# Mutating a minibinder against TusC

The target is sulfurtransferase complex subunit TusC: MKNIAVIFNHPPHGTSCGRETLDLALALSDINQISVFFINSGVINLLKNQQPDKILMRDYISTFSMLSLYDITNVYVCADALLALNITASELVIDAQAMTKIEMAKLLSKHDAIINI

The starting binder: SKRERLKRFLRRFLERAESSPHGEAMEAAARYLLRELDGDEDAEAVVRPFDLDAFAAGKGEPKRRIIVYNN

Here is the predicted structure of the unmutated complex.
Amino acid sequence: MKNIAVIFNHPPHGTSCGRETLDLALALSDINQISVFFINSGVINLLKNQQPDKILMRDYISTFSMLSLYDITNVYVCADALLALNITASELVIDAQAMTKIEMAKLLSKHDAIINI
Amino acid sequence: SKRERLKRFLRRFLERAESSPHGEAMEAAARYLLRELDGDEDAEAVVRPFDLDAFAAGKGEPKRRIIVYNN
């Protein structure tokens, strides 16, 4: 069992990167301790559905709500990114602990591995 | 077993990397994790580092992942 950090660093639109990253985190959680970090444009993955035309995005966002079902309770979001994008915690689909970039870097350095796709 | 199930997932994940615009990072992640599951102590071979200091300073967006090796 390892402590593995998984980073979401890309927006949900235009790539499948976020879905591949989520699938990997869920698969790893079976035998590892997973902590999830949303940074930069990756914080957009957590926004509640804001556009009716984005049905695929809605399904994808509901999948993030499954993190707690896989015992992934260490979920962190970059406070600097939220501020830069004018996003409040109430707009996120899951509970995530807001941390500054400096706090996140310190926490990330304590993990056995950092996965950033 | 759980371990074998994860290895099968990682091999399929590696196959998907071939057709993904993020395939290089996906491949690096999958190969690292497969080595770790096989008990390879040299699995720290970093393909693409994540610069923690640059991230903390707000300079440049991380482009690639790293494997942080704990002593």
């Amino acid at each position: 069992m390892k402590n593995i950090a998984v980073i979401f660093n890309h927006p949900p639109h235009g790539t499948s990167c976020g879905r591949e990253t989520l699938d990997l985190a869920l698969a790893l959680s079976d035998i590892n301790q997973i902590s999830v970090f949303f940074i930069n444009s990756g914080v957009i993955n957590l926004l509640k559905n804001q556009q009716p035309d984005k049905i695929l995005m809605r399904d994808y966002i509901s999948t993030f709500s499954m993190l707690s079902l896989y015992d992934i309770t260490n979920v962190y979001v970059c406070a600097d990114a939220l501020l830069a994008l004018n996003i409040t915690a109430s707009e996120l689909v899951i509970d995530a602990q807001a941390m500054t970039k400096i706090e996140m870097a310190k926490l990330l350095s304590k993990h056995d591995a950092i996965i950033n796709i | 077993s759980k371990r074998e199930r994860l290895k099968r997932f990682l091999r399929r994940f590696l196959e998907r990397a071939e057709s993904s615009p993020h395939g290089e990072a996906m491949e690096a992640a999958a190969r690292y994790l497969l080595r770790e599951l096989d008990g390879d102590e040299d699995a720290e071979a970093v393909v693409r580092p994540f610069d923690l200091d640059a991230f903390a300073a707000g300079k440049g967006e991380p482009k690639r992942r790293i494997i942080v090796y704990n002593n």

All structures and binding outcomes here are computed predictions, and none has been measured in an experiment.

Variant 1. What happens when the binder's first helix receives L6D and F13Y?

Prediction: The pair is predicted to be harmful. Binder Leu6 rests against target Ala27, Leu28 and Ile31, whereas Asp6 gives up that packing and puts a negative charge near target Asp30, a likely source of repulsion. Tyr13 keeps Phe13's contact with target Glu20 and Leu24 and hydrogen-bonds to the Glu20 backbone, but loses Ile117, and the binder shifts. The starting sequence remains the working design, the basis of each variant until one improves on it.

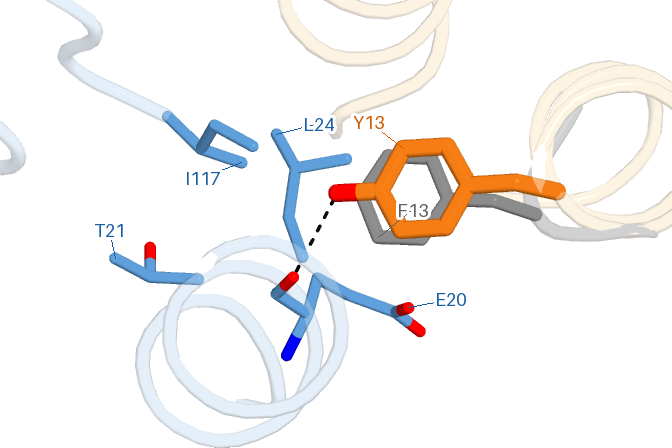
F13Y, with the old side chain in gray, the new one in orange, and target Glu20, Thr21, Leu24 and Ile117 in blue. These views use one predicted model apiece and draw its polar contacts as dashes; the description keeps to bonds found in a majority of the models.

Variant 2. How does the binder fare with E36R in its second helix and R65Q in a loop?

Prediction: These mutations are predicted to be harmless, though they bring no gain and are not kept. Binder Glu36 forms a salt bridge with target Lys2, and Arg36 puts a like charge there instead. Gln65 loses Arg65's faint contact with target Asn116, and the binder moves. The salt bridge therefore seems dispensable.

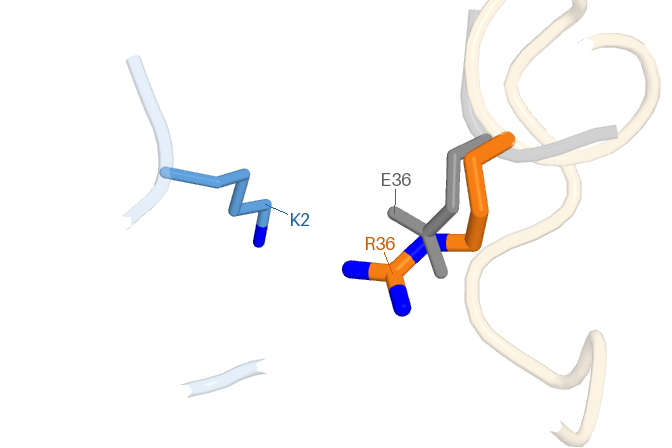
E36R beside target Lys2.

Variant 3. What do R3L and L6S, both in the first helix, do?

Prediction: They are predicted to be harmful. Binder position 3 has no lasting contact with the target before or after. The small, polar Ser6 only grazes target Ala27 and Ile31 and no longer reaches Leu28. Among other rearrangements, binder Arg5 loses its salt bridge to target Asp30, while binder Arg16 gains one to target Asp23. Lost nonpolar packing at position 6 is a plausible cause.

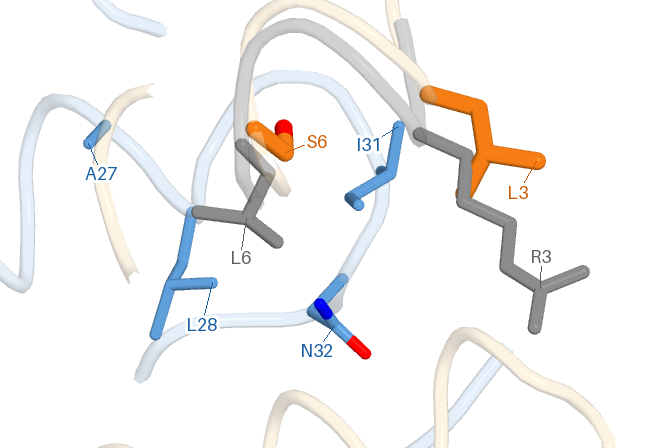
L6S and R3L, shown with target Ala27, Leu28, Ile31 and Asn32.

Variant 4. What follows from L6F and F13Q in the same helix?

Prediction: This variant is predicted to be very harmful. It cannot be placed reliably on the target, so its new contacts are unknown. Phenylalanine may be too bulky for Leu6's place against target Ala27, Leu28 and Ile31, and glutamine may be a poor substitute for the Phe13 ring over target Leu24.

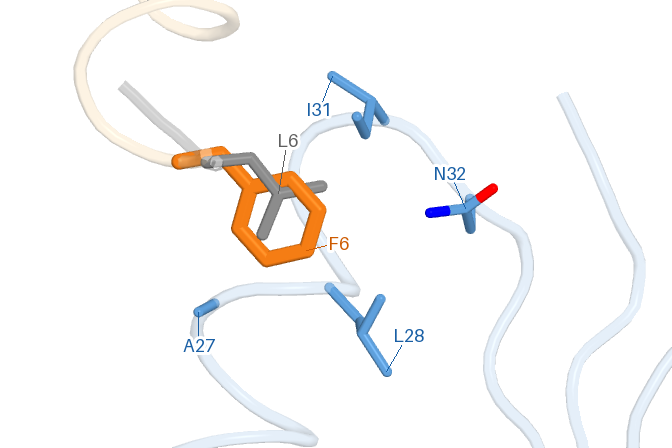
L6F with target Ala27, Leu28, Ile31 and Asn32.

Variant 5. What is the effect of F13N in the first helix with Y32W in the second?

Prediction: The effect is predicted to be severely harmful. In the working design, binder Phe13 lies against target Glu20, Leu24 and Ile117, and binder Tyr32 against target Ala113. No dependable complex emerges for the variant. A short, polar asparagine probably cannot cover the same surface as phenylalanine, though the larger tryptophan could also contribute.

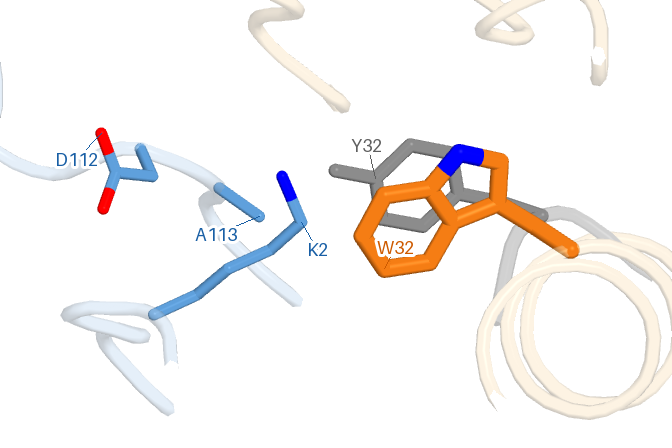
Y32W with target Lys2, Asp112 and Ala113.

Variant 6. How does F13I work out alongside F55Y in the third helix?

Prediction: Together they are predicted to be very harmful, leaving the binder's position uncertain. Isoleucine keeps position 13 nonpolar, but its branched shape may not cover target Leu24 as a flat ring does. Tyr55 adds a hydroxyl where binder Phe55 meets target Ile39, Lys101 and Met104. Either mutation could be responsible.

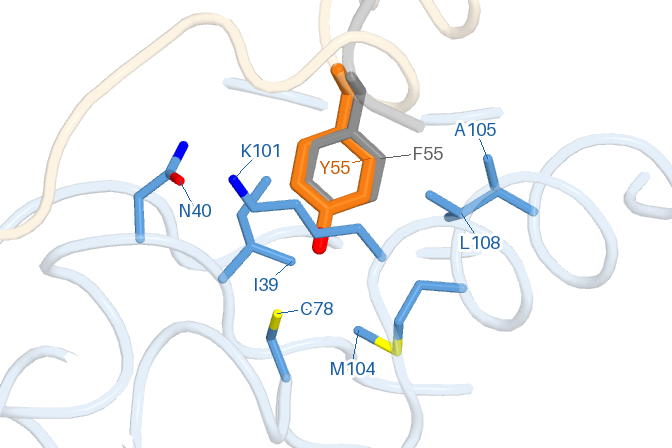
F55Y among target residues including Ile39, Lys101 and Met104.

Variant 7. What comes of K2I in the first helix and A25Q in the second?

Prediction: The combination is predicted to be harmful. Binder Lys2 lies against target Asp30 and Ile31, while Ile2 retains only Ile31. Gln25 touches target Ile117 as Ala25 does, but the binder settles differently. Removing a positive charge near Asp30, or adding bulk beside Ile117, may account for the decline.

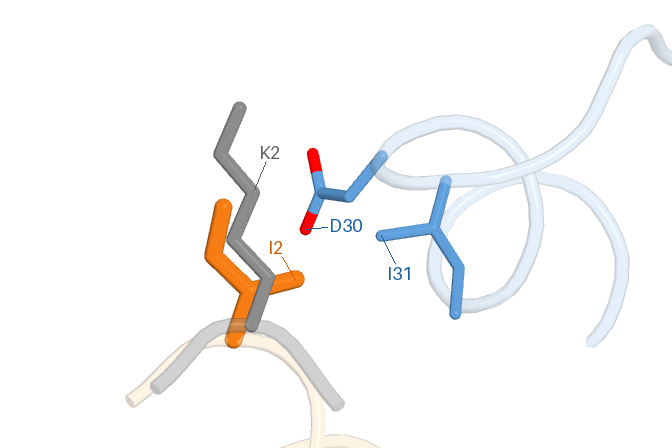
K2I next to target Asp30 and Ile31.

Variant 8. What if the third helix takes F55Q and the binder's strand takes I66R?

Prediction: This is predicted to be harmless, about level with the working design, which stays unchanged. Gln55 gives up Phe55's packing against target Ile39, Lys101 and Met104. The binder shifts, and its Leu52 leaves target Leu108 and Ser109. Position 66 trades a glancing contact with target Ile114 for one with Asp112. The contacts do not explain why so much lost packing costs so little.

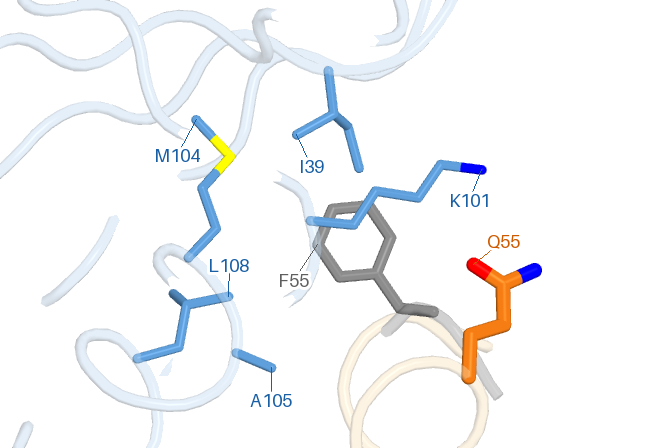
F55Q with target Ile39, Lys101, Met104, Ala105 and Leu108.

Variant 9. How does the design respond to F13R and I66L?

Prediction: The mutations are predicted to be strongly harmful. Arg13 forms a salt bridge with target Asp23 but abandons Phe13's packing against Glu20, Leu24 and Ile117. Binder Arg16 also loses its packing and salt bridge with target Glu20. Leu66 loses only a faint touch on target Ile114, which suggests that the main problem is a charge replacing the ring at position 13.

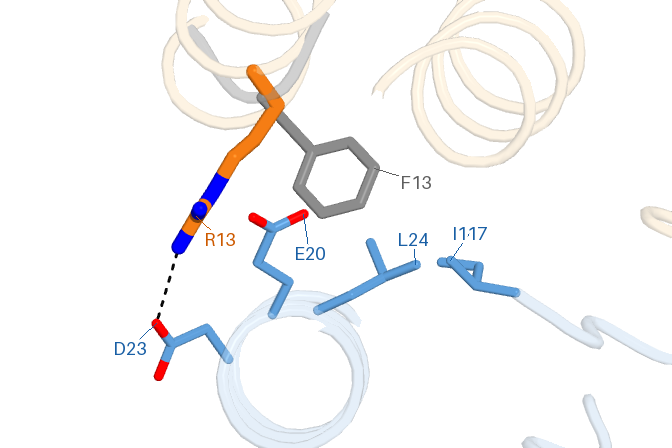
F13R with target Glu20, Asp23, Leu24 and Ile117.

Variant 10. What do F9I and R16Y do in the first helix?

Prediction: They are predicted to be very harmful, and no trustworthy bound arrangement is found. In the working design, binder Phe9 spans target Asp23, Leu24 and Ala27, and binder Arg16 pairs with target Glu20. Isoleucine offers less surface and tyrosine lacks the positive charge, so both may loosen the fit between the helices.

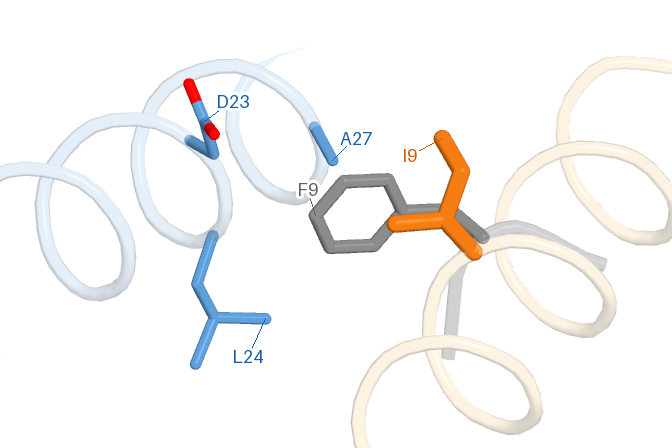
F9I beside target Asp23, Leu24 and Ala27.

Variant 11. What happens with A29L in the second helix and R64T in a loop?

Prediction: This pairing is predicted to be harmful. Where binder Ala29 only brushes target Leu24 and Ile115, Leu29 presses against both and reaches Ile117. Thr64 turns a faint contact with target Asn116 into packing and a backbone hydrogen bond, and binder Pro62 meets target Ile39. However, binder Tyr32 leaves target Ala113, and binder Leu33 leaves target Leu24 and Leu28. The larger side chain at position 29 may lever its helix away, outweighing the gains.

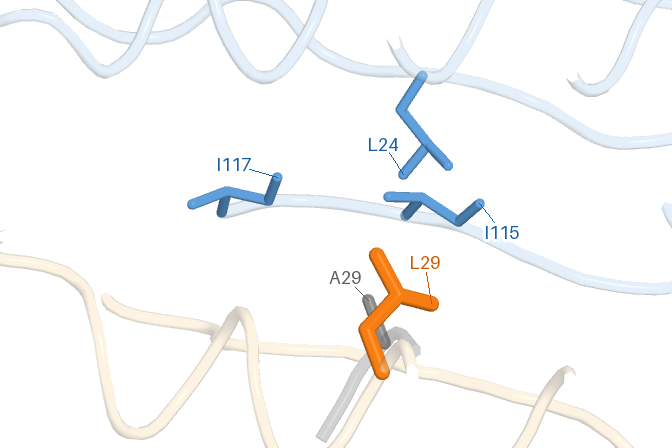
A29L with target Leu24, Ile115 and Ile117.

Variant 12. What results from combining R5Y with F9N in the first helix?

Prediction: The result is predicted to be severely harmful. Tyrosine cannot reproduce the salt bridge from binder Arg5 to target Asp30, and asparagine seems ill suited to Phe9's place over nonpolar target Leu24 and Ala27. This reasoning rests on the old contacts, since the variant's placement is unreliable.

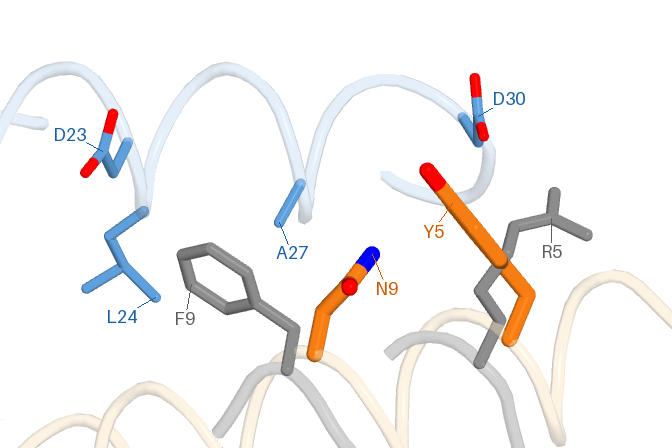
F9N and R5Y with target Asp23, Leu24, Ala27 and Asp30.

Variant 13. How do K2W in the first helix and F50L in a loop affect the design?

Prediction: The pair is predicted to be very harmful. Tryptophan brings an uncharged, bulky ring where binder Lys2 meets target Asp30 and Ile31. Leucine shrinks the side chain where binder Phe50 meets target Ile7, Ile39 and Asn116. The modelled complex is too uncertain to show which matters.

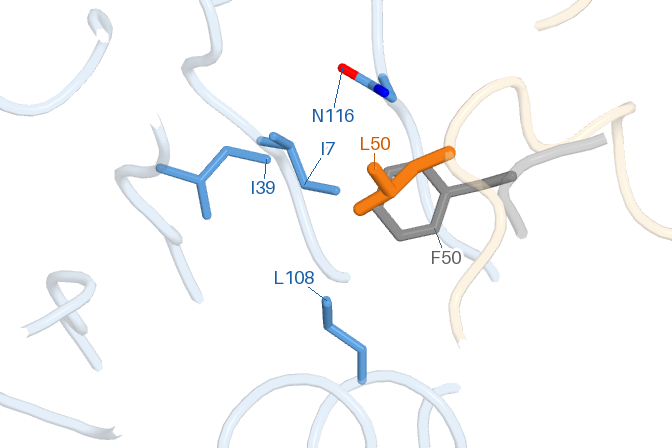
F50L with target Ile7, Ile39, Leu108 and Asn116.

Variant 14. What if the first helix takes two leucines, K2L and F9L?

Prediction: These are predicted to be strongly harmful, with no reliable placement on the target. Leucine suits a helix, but it may cover target Asp23, Leu24 and Ala27 less fully than binder Phe9 does. Position 2 again loses its charge near target Asp30, so the ring's role is not isolated.

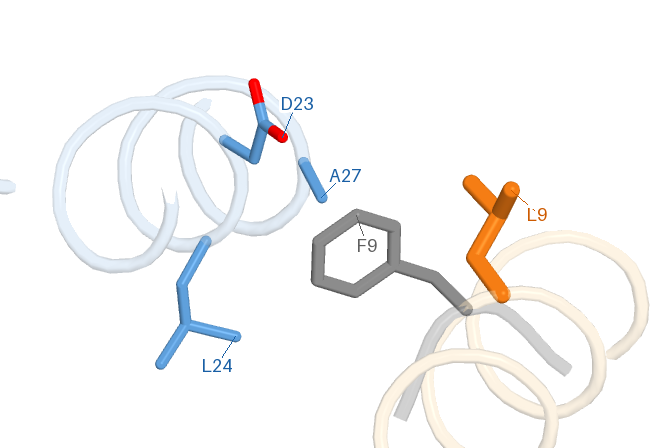
F9L beside target Asp23, Leu24 and Ala27.

Variant 15. What comes of E36M in the second helix and R65G in a loop?

Prediction: The combination is predicted to be helpful and becomes the working design. Met36 lies against target Lys2 in place of the salt bridge. While Arg65 only grazes target Asn116, Gly65 hydrogen-bonds to it backbone to backbone, and binder Pro62 gains packing against target Ile39. Glycine's flexibility may let the loop approach more closely, though either mutation could supply the benefit.

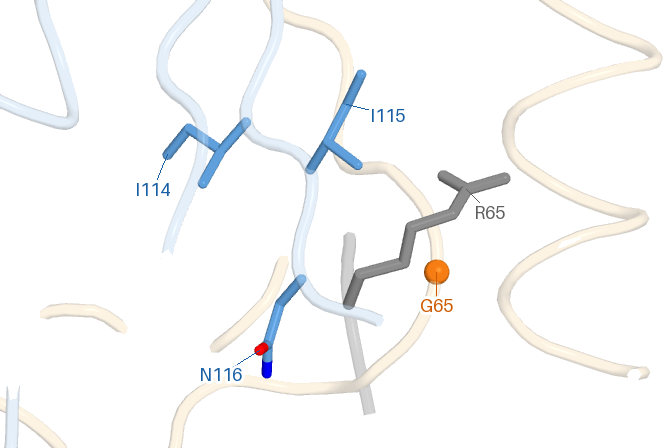
R65G with target Ile114, Ile115 and Asn116.

Variant 16. How does the binder fare with the loop mutations F50Y and E61D?

Prediction: Together they are predicted to be helpful, and both join the working design. By now binder Phe50 has no lasting target contact, and Tyr50 has none either. Glu61 only brushes target Asn9 and Asn40, whereas Asp61 hydrogen-bonds to both, suggesting that the shorter side chain places its carboxylate better. Binder Arg64 gains a hydrogen bond to the backbone of target Ile117, and binder Ile67 meets target Ile114, although binder Phe13 leaves Ile117.

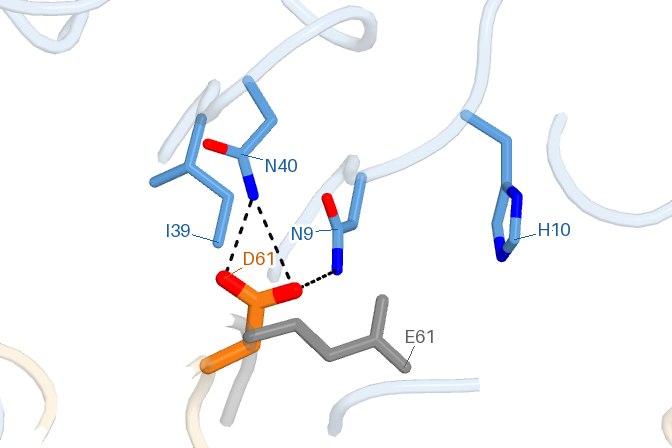
E61D with target Asn9, His10, Ile39 and Asn40.

Variant 17. What follows from D51K and R64F, both in loops?

Prediction: This variant is predicted to be very harmful and is not kept. Binder position 51 makes no lasting target contact either way. Arg64 hydrogen-bonds to target His10 and the Ile117 backbone, but Phe64 merely grazes target Asn116 and Ile117. Binder Asp61 also loses its bond to target Asn9, while packing elsewhere is both gained and lost. Disruption of the loop's hydrogen bonds is the likely cause.

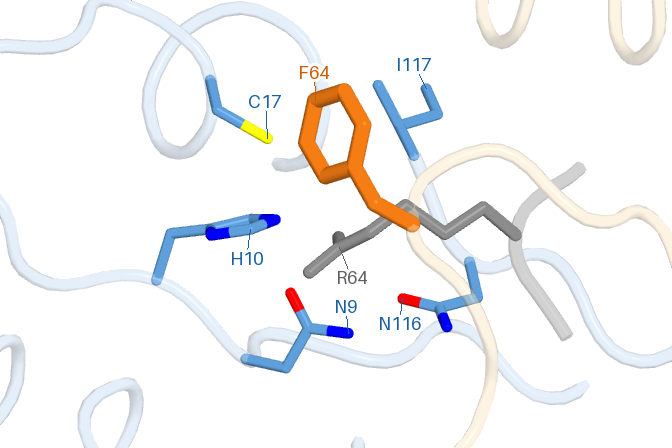
R64F with target Asn9, His10, Cys17, Asn116 and Ile117.

The best design is variant 16, which carries E36M, F50Y, E61D and R65G. It is predicted to bind far better than the starting binder, and its interface is modelled with confidence.

Its sequence: SKRERLKRFLRRFLERAESSPHGEAMEAAARYLLRMLDGDEDAEAVVRPYDLDAFAAGKGDPKRGIIVYNN

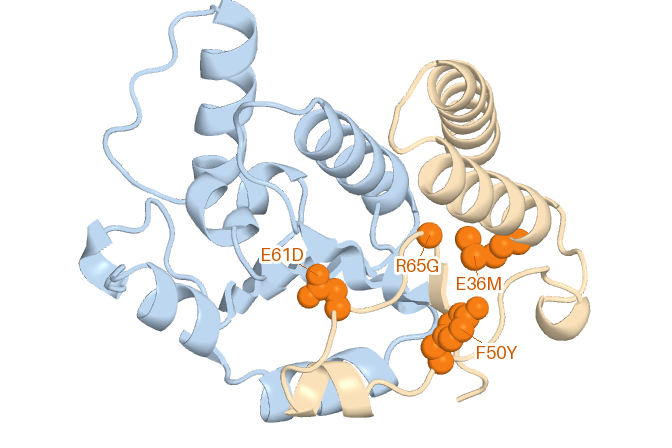
The whole final complex, with the target in pale blue, the binder in pale orange and the side chains that differ from the start as orange spheres.

Against TusC, the predictions favor a first helix that lays Leu6, Phe9 and Phe13 over the nonpolar patch of target Leu24, Ala27, Leu28 and Ile31, flanked by positive side chains: binder Lys2 and Arg5 near target Asp30, and binder Arg16 near target Glu20. Every variant that alters one of these positions fares worse, even with conservative replacements, although mutations always come in pairs. Extra bulk at binder Ala25 and Ala29 also looks best avoided, while positions 36 and 55 appear more tolerant.

The predictions also favor a binder loop that hydrogen-bonds around the end of the target chain: a short acid at position 61 for target Asn9 and Asn40, arginine at 64 for target His10 and Ile117, and glycine at 65 against the backbone of target Asn116.